The target is the 2'-5' RNA ligase of Bacillus coahuilensis. Its site combines an exposed helix, bearing both nonpolar and acidic side chains, with neighbouring strands and loops.

Target sequence: MKYFIAIVPPAKLMNQIIQFQRKWENNRIQHVAEPHITVKAQSGLTEDLNWLESIRNVLVDVEGFDLTLKEPRFFSNAVLYIHSDSEELDYLHRRLMNAVSPATEERLMYMEDDRFIQHLTIGQTRWGLTEKELREMREQIEGEIPMNITFRVNYLRVYHEVEENVYCKYLDLPLGRGQELTQLSKEKI

The starting design is a 65-residue minibinder: MFTKSERKAMREARRLLKKGEESLFAQQTASEMLAALKKIAKKHGMTALQLVLLVLKGGFVDEDD

Predicted complex (target, then binder):
């Protein structure tokens, strides 16, 4: 069982990205995972969920923040993504890394810490697209998906692998102290 | 000691590990490379960390098979 933790774009933007992805019927990324911006990759997110309470404890002290998705970029000729460079997201990533404390070889292999790159993947050759098709996507994307969109991040989504390379929502974790205060209110009632 | 196919996998993993390689890697590629290195490490009586550090050093240069 594999996990990762990500930001979910607002519903309207997510739908626009999905509709754009669907224009290439051979694009299998739609079956891998919904559009997302990874905050914490798989390193140290063990099957036994020992890390989950530590993550919750960090998020209690993290205020909601604004995230801007900027222009599209390539990783080589193999991945088309929309980039971000939020200081708040970099800080949140480091907070989660400290809470999970993955083994050194895992942090290295999953491009975490100083090698963390903020991105929302649109398509990649691993999931059925050709490099030519990625270039076609790049040419069309700015006319079909709004660029430089800012939205509020109020929660993170934990994804789990339900089948090989198929990830679905496992649970949502709110940012801020509301979760702690909500629990206290329930006990008094 | 390492086989030809093992050295090939280790070279690919080294490219992933080096900051000088472009940031080309999907999370799924990292998972596959780590699994391959863990299997190699186990076969050779090494820890995963020992092998990853050896790969970073390039101490397995494929001189001749």
């Amino acid at each position: 069982m594999k996990y990762f933790i990500a930001i979910v774009p607002p519903a309207k933007l997510m739908n626009q990205i999905i509709q754009f992805q669907r224009k290439w019927e051979n694009n299998r990324i739609q079956h891998v995972a919904e559009p997302h911006i990874t905050v914490k990759a798989q390193s140290g997110l063990t099957e036994d969920l020992n890390w989950l309470e530590s993550i919750r404890n960090v998020l209690v002290d993290v205020e909601g923040f604004d995230l801007t998705l900027k222009e599209p970029r390539f990783f080589s000729n193999a991945v088309l993504y929309i980039h971000s460079d939020s200081e708040e997201l970099d800080y949140l990533h480091r907070r989660l890394m400290n809470a999970v404390s993955p083994a050194t070889e895992e942090r290295l292999m999953y491009m975490e810490d100083d090698r963390f790159i903020q991105h929302l993947t649109i398509g990649q050759t691993r999931w059925g697209l050709t490099e030519k098709e990625l270039r076609e996507m790049r040419e069309q994307i700015e006319g079909e998906i709004p660029m430089n969109i800012t939205f509020r991040v109020n929660y993170l989504r934990v994804y789990h692998e339900v089948e090989e390379n198929v990830y679905c929502k496992y649970l949502d974790l709110p940012l801020g102290r509301g979760q702690e205060l909500t629990q206290l209110s329930k006990e008094k009632i | 000691m390492f086989t030809k196919s093992e050295r090939k996998a280790m070279r690919e993993a080294r490219r992933l590990l080096k900051k000088g390689e472009e940031s080309l890697f999907a999370q799924q590629t990292a998972s596959e490379m780590l699994a391959a290195l863990k299997k190699i490490a186990k076969k050779h009586g090494m820890t995963a960390l020992q092998l990853v550090l050896l790969v970073l050093k390039g101490g397995f240069v494929d001189e001749d098979d």

Nothing here is measured; every structure and every effect on binding is a computed prediction.

## Step 1: Ala30 and Leu34

In binder helix 2, Ala30 rests on target Tyr110, and Leu34 on target Glu106 and Met109. Is predicted binding tighter or looser after Ala30→Asn and Leu34→Gln?

Far looser. No reliable pose emerges, perhaps because polar amides suit this largely nonpolar patch poorly.

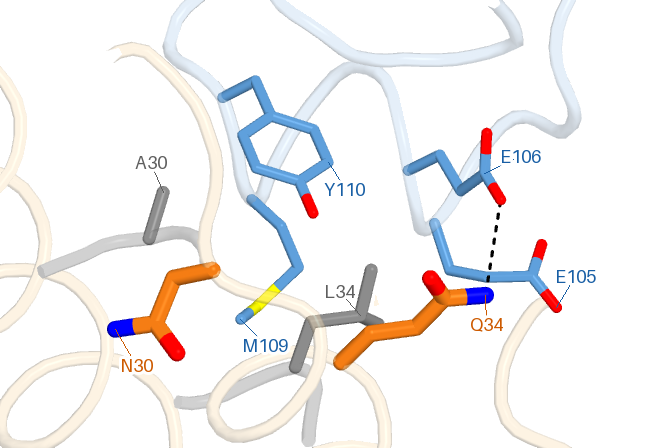
Ala30→Asn and Leu34→Gln, with old side chains gray, new ones orange, and target residues, including Met109 and Tyr110, blue. Only one of the repeated predictions is pictured each time, with dashes for its possible hydrogen bonds; only those that persist from model to model count as bonds in the text.

## Step 2: Glu21

Glu21, in a binder loop, has no lasting target contact. Which way does predicted binding move with Glu21→Tyr?

Sharply upward, and the replacement is kept. In a shifted pose, Tyr21 meets target Phe75, Met111, Phe116, Ile117 and His119, while binder Gln28 leaves target Arg126. The ring probably fills a hydrophobic pocket that a charged glutamate cannot use.

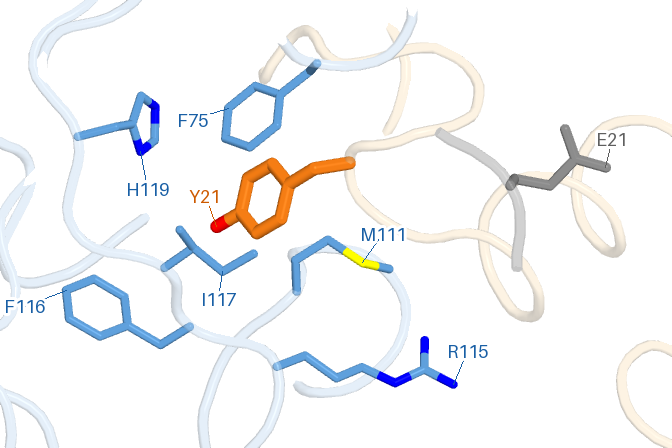
Glu21→Tyr among target Phe75, Met111, Phe116, Ile117 and His119.

## Step 3: Gln27

Binder Gln27 lies against target Tyr110. Is Gln27→Asp predicted to strengthen or weaken binding?

To weaken it greatly. The binder's placement becomes uncertain; aspartate may be too short, and its charge costly to bury.

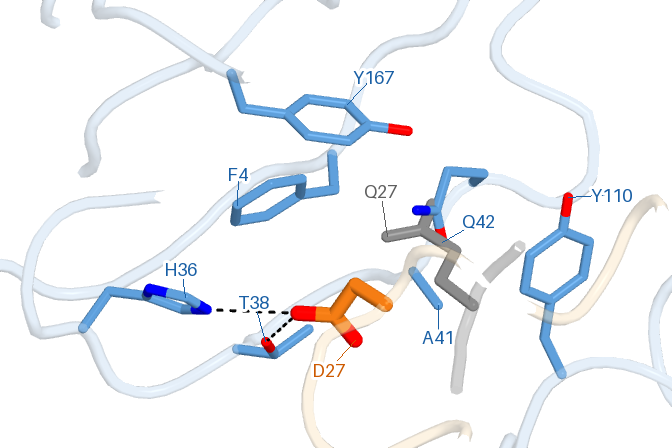
Gln27→Asp near target Gln42, Tyr110 and Tyr167.

## Step 4: Ala30 and Leu34

Binder Ala30 touches target Tyr110, and Leu34 touches target Glu106 and Met109. What impact do Ala30→Leu and Leu34→Gln have?

Predicted binding strength drops steeply, with no dependable pose. Gln34, shared with step 1, is a suspect, though position 30 may also lack room for larger side chains.

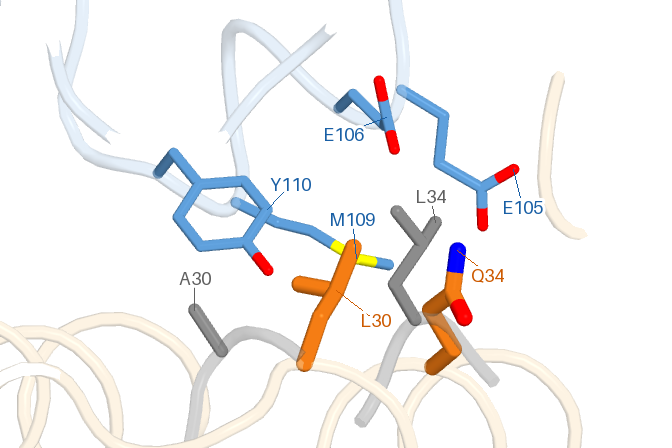
Ala30→Leu and Leu34→Gln beside target Glu106, Met109 and Tyr110.

## Step 5: Phe2

Binder loop residue Phe2 makes no consistent target contact. With Phe2→Tyr, how would the binder fare against the best design so far?

Much worse, by prediction. Tyr2 finds no steady partner either, yet the pose moves. Binder Leu24, Phe25 and Gln27 gain contacts, while Tyr21 loses target Ile117 and His119. The contacts do not explain how this replacement causes the shift.

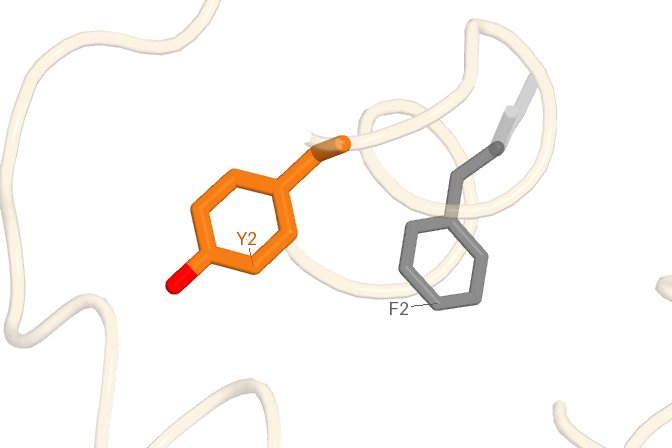
Phe2→Tyr, with no target residue near enough to draw.

## Step 6: Leu37 and Leu49

Binder Leu37, in helix 2, meets target Met109; Leu49, in helix 3, meets target Thr104. Tighter or looser after Leu37→Val and Leu49→Ile?

Far looser is the prediction, with no convincing pose. Both new side chains branch next to the backbone, which may disturb helix packing.

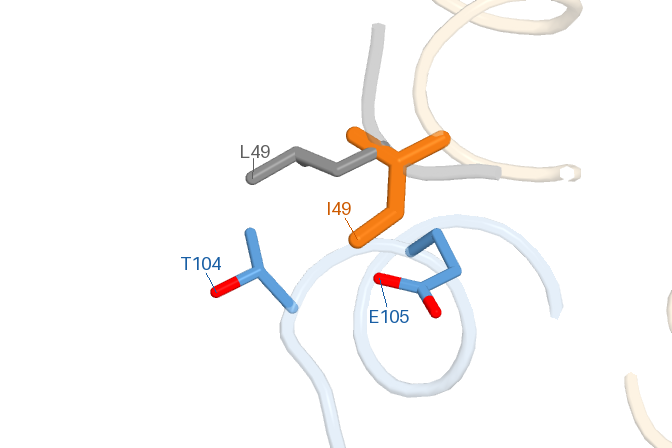
Leu49→Ile, overlaid on the earlier pose, near target Thr104 and Glu105.

## Step 7: Gly20 and Ser31

Binder loop residue Gly20 grazes target Met111, and Ser31 sits on target Tyr110. Where does modelled binding go with Gly20→Ala and Ser31→Asp?

Steeply downward, leaving the pose uncertain. The loop may need glycine's flexibility, or a charge may sit badly against the target's ring.

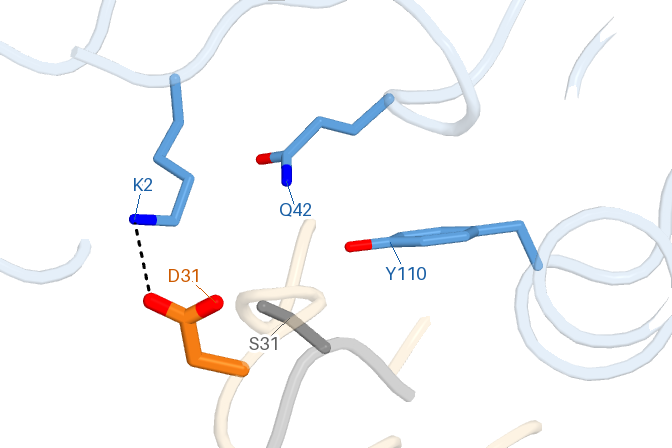
Ser31→Asp near target Lys2, Gln42 and Tyr110.

## Step 8: Leu17

Leu17, in binder helix 1, contacts target Leu108 and Met109, and its backbone hydrogen-bonds to target Arg115. Is Leu17→Ile expected to strengthen or weaken binding?

To weaken it greatly. Ile17 keeps the nonpolar contacts but loses the hydrogen bond. The binder shifts, its Tyr21 leaving target Ile117 and His119 and bonding to the backbone of target Leu108. Shape apparently matters here as well as hydrophobicity.

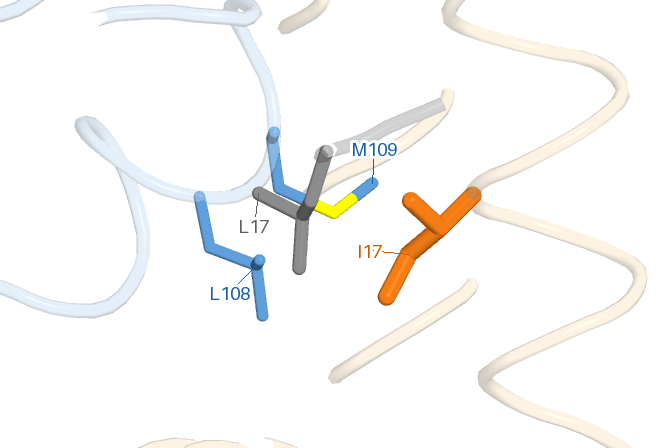
Leu17→Ile against target Leu108 and Met109.

## Step 9: Tyr21 and Gln28

Binder Tyr21 occupies the pocket by target Phe75, while Gln28 only brushes target residues such as Arg126 and Asn165. What is the effect of Tyr21→Ser and Gln28→Glu?

Computed binding strength falls sharply. In a shifted pose, Ser21 retains only target Ile117, while Glu28 reaches target Val32, Trp127, Asn165 and Tyr167. Losing the ring probably outweighs the new contacts.

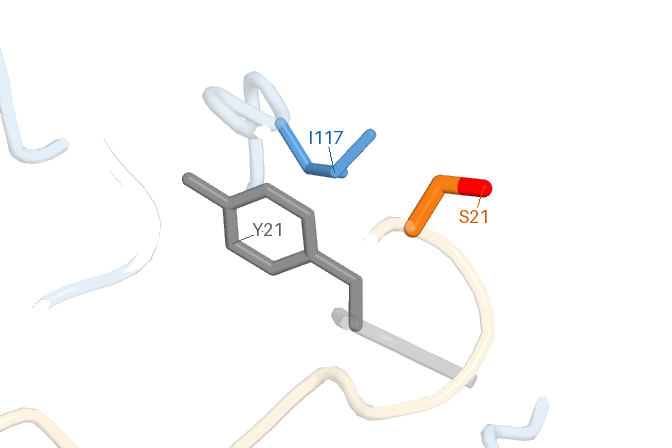
Tyr21→Ser beside target Ile117.

## Step 10: Leu17 and Met33

Binder Leu17 engages target Leu108, Met109 and Arg115; binder Met33 skims the same Met109. How would a design with Leu17→Phe and Met33→Gln fare?

Far worse, as modelled, with no trustworthy pose. Phenylalanine may be too bulky, or glutamine too polar.

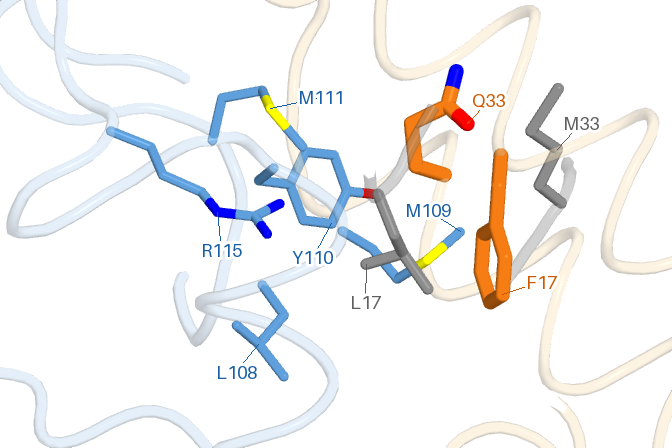
Leu17→Phe and Met33→Gln, overlaid on the earlier pose, near target Leu108, Met109 and Arg115.

## Step 11: Leu37 and Leu49

Binder Leu37 and Leu49 touch target Met109 and Thr104, respectively. Is predicted binding tighter or looser after Leu37→Ile and Leu49→Arg?

Looser. Ile37 holds its contact, but Arg49 hardly reaches target Thr104 and Glu105. The pose changes much as in step 5, and binder Tyr21's loss of target Ile117 and His119 may contribute.

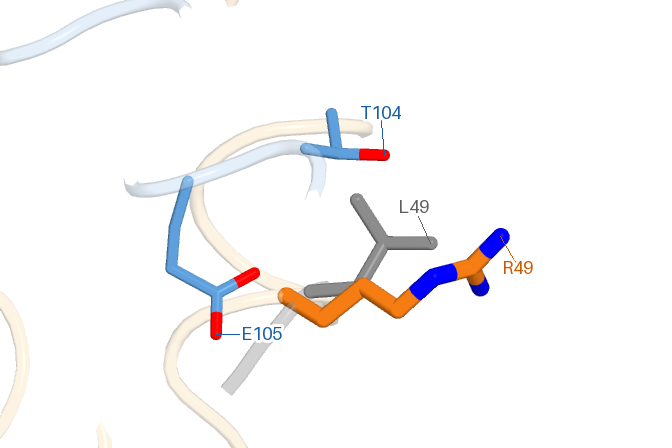
Leu49→Arg near target Thr104 and Glu105.

## Step 12: Leu34

Binder Leu34 leans on target Glu106 and Met109. Which direction does predicted binding take with Leu34→Pro?

Sharply downward, without a reliable pose. Proline lacks the backbone hydrogen that helices use for bonding, so it probably distorts helix 2.

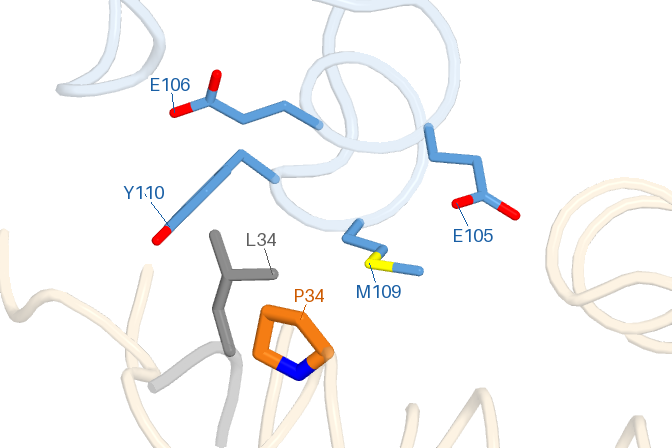
Leu34→Pro facing target Glu106 and Met109.

## Step 13: Glu22

Binder loop residue Glu22 hydrogen-bonds to the backbone of target Ser76. Is Glu22→Met predicted to strengthen or weaken binding?

To weaken it. Met22 settles on target His119, while binder Tyr21 loses target Met111, Ile117 and His119. Methionine seems to give up a polar anchor and compete with its neighbour.

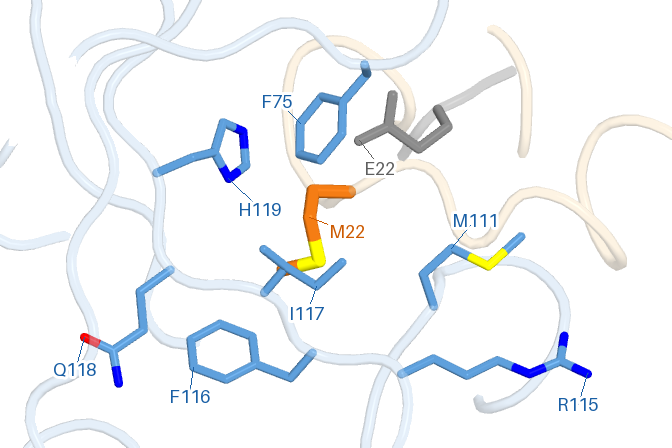
Glu22→Met near target Phe75, Ile117 and His119.

## Step 14: Leu16 and Leu34

Leu16, in binder helix 1, touches target Met111; Leu34 touches target Glu106 and Met109. What impact do Leu16→Tyr and Leu34→Phe have?

Predicted binding strength increases, and both replacements carry forward. Keeping the old contacts, Tyr16 also packs against target Met109 and hydrogen-bonds to its backbone, while Phe34 adds target Glu105 and Tyr110. The rings probably cover the target helix more fully, though neither can be credited alone.

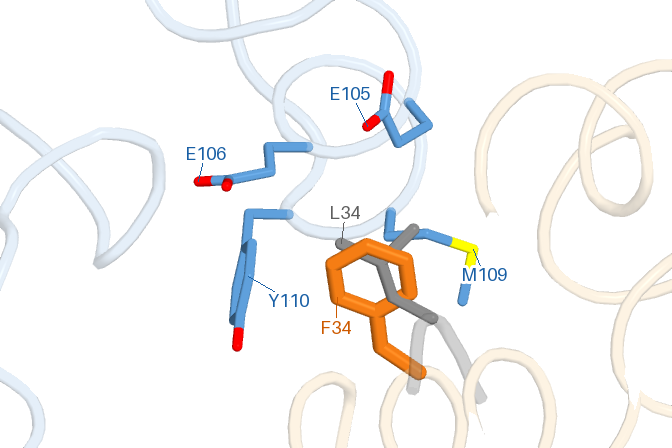
Leu34→Phe against target Glu105, Glu106, Met109 and Tyr110.

## Step 15: Leu17 and Val52

Binder Leu17 and Val52 share target Leu108 and Met109, and also engage target Arg115 and Glu105, respectively. How would Leu17→Val with Val52→Thr compare with the best design so far?

It is predicted to do much worse, with no clear placement. Valine may fall short at position 17, and threonine brings a hydroxyl into mostly nonpolar packing.

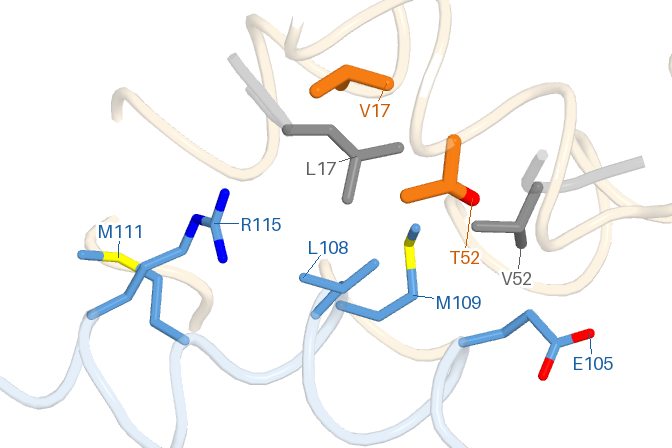
Leu17→Val and Val52→Thr around target Glu105, Leu108 and Met109.

## Step 16: Ser31 and Leu49

Binder Ser31 contacts target Lys2 and Tyr110; Leu49 contacts target Thr104 and Glu105. Is modelled binding tighter or looser after Ser31→Thr and Leu49→His?

Tighter, and both are kept. Thr31 hydrogen-bonds to target Tyr110, and His49 to target Glu105. Binder Glu32 also no longer sits near the like-charged target Glu164. Any of these changes could account for the gain.

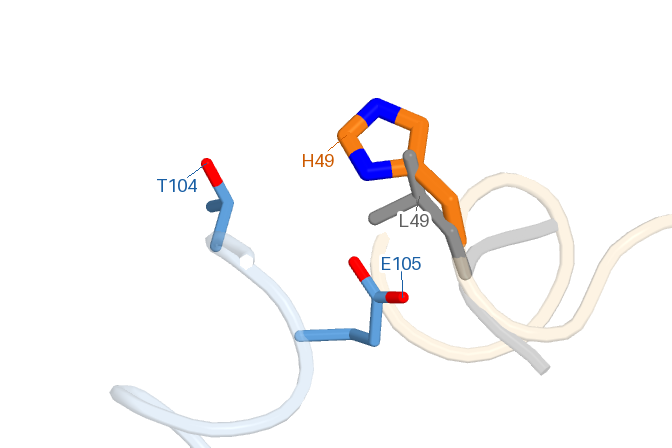
Leu49→His beside target Thr104 and Glu105.

## Step 17: Leu37

Binder Leu37 rests on target Met109. Which way does predicted binding move with Leu37→Phe?

Steeply downward. Phe37 adds target Leu108, but the pose shifts and binder Tyr16 loses its hold on target Met109 and Met111. The larger ring plausibly crowds this patch.

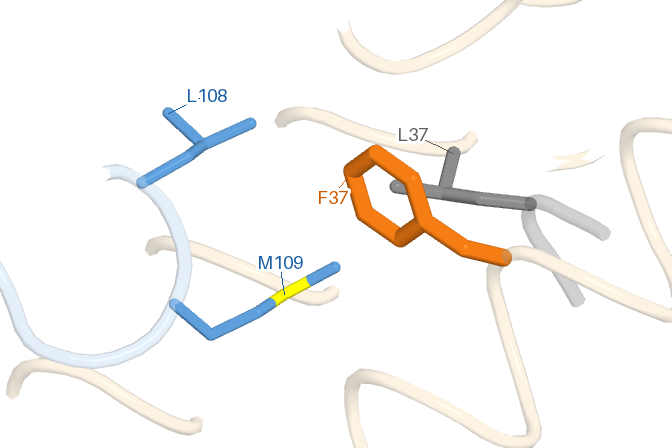
Leu37→Phe against target Leu108 and Met109.

## What does this target want from a binder?

The best design overall, predicted to bind far better than the start, combines steps 2, 14 and 16: MFTKSERKAMREARRYLKKGYESLFAQQTATEMFAALKKIAKKHGMTAHQLVLLVLKGGFVDEDD

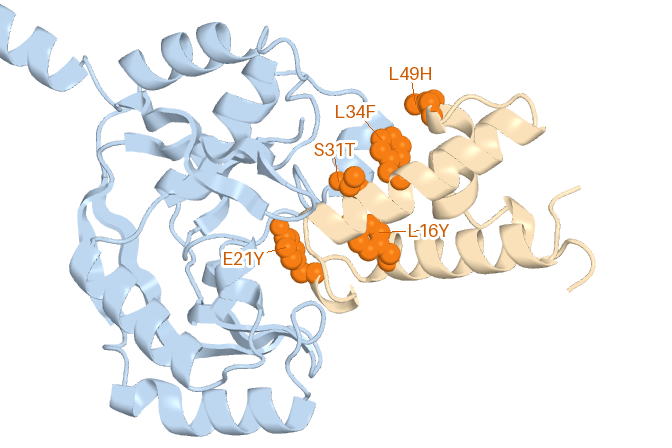
The final complex, with the target pale blue, the binder pale orange and the changed side chains as orange spheres.

The predictions favor an aromatic ring at binder position 21, in the pocket formed by target Phe75, Met111, Phe116, Ile117 and His119. Tyrosine there gives the only large gain. Next to it, binder Glu22 appears to steady the loop by bonding to target Ser76.

Around target Met109, they favor closely fitted hydrophobic side chains: the binder's Tyr16 and Phe34, tested only together, and leucines at 17 and 37. Hydrogen bonds complete the modelled interface, linking binder Gln27 to target Tyr167 and the backbone of Tyr3 and Gln42, and the jointly tested binder Thr31 and His49 to target Tyr110 and Glu105.

The predictions disfavor isoleucine at binder position 17, methionine at 22, aspartate at 27, proline at 34 and phenylalanine at 37. Paired replacements also cast doubt on larger residues at 30, aspartate at 31 and glutamine at 34. Even a small change away from the interface, such as Phe2→Tyr, can be costly, and new contacts seem to count for little when binder Tyr21 loses part of its pocket.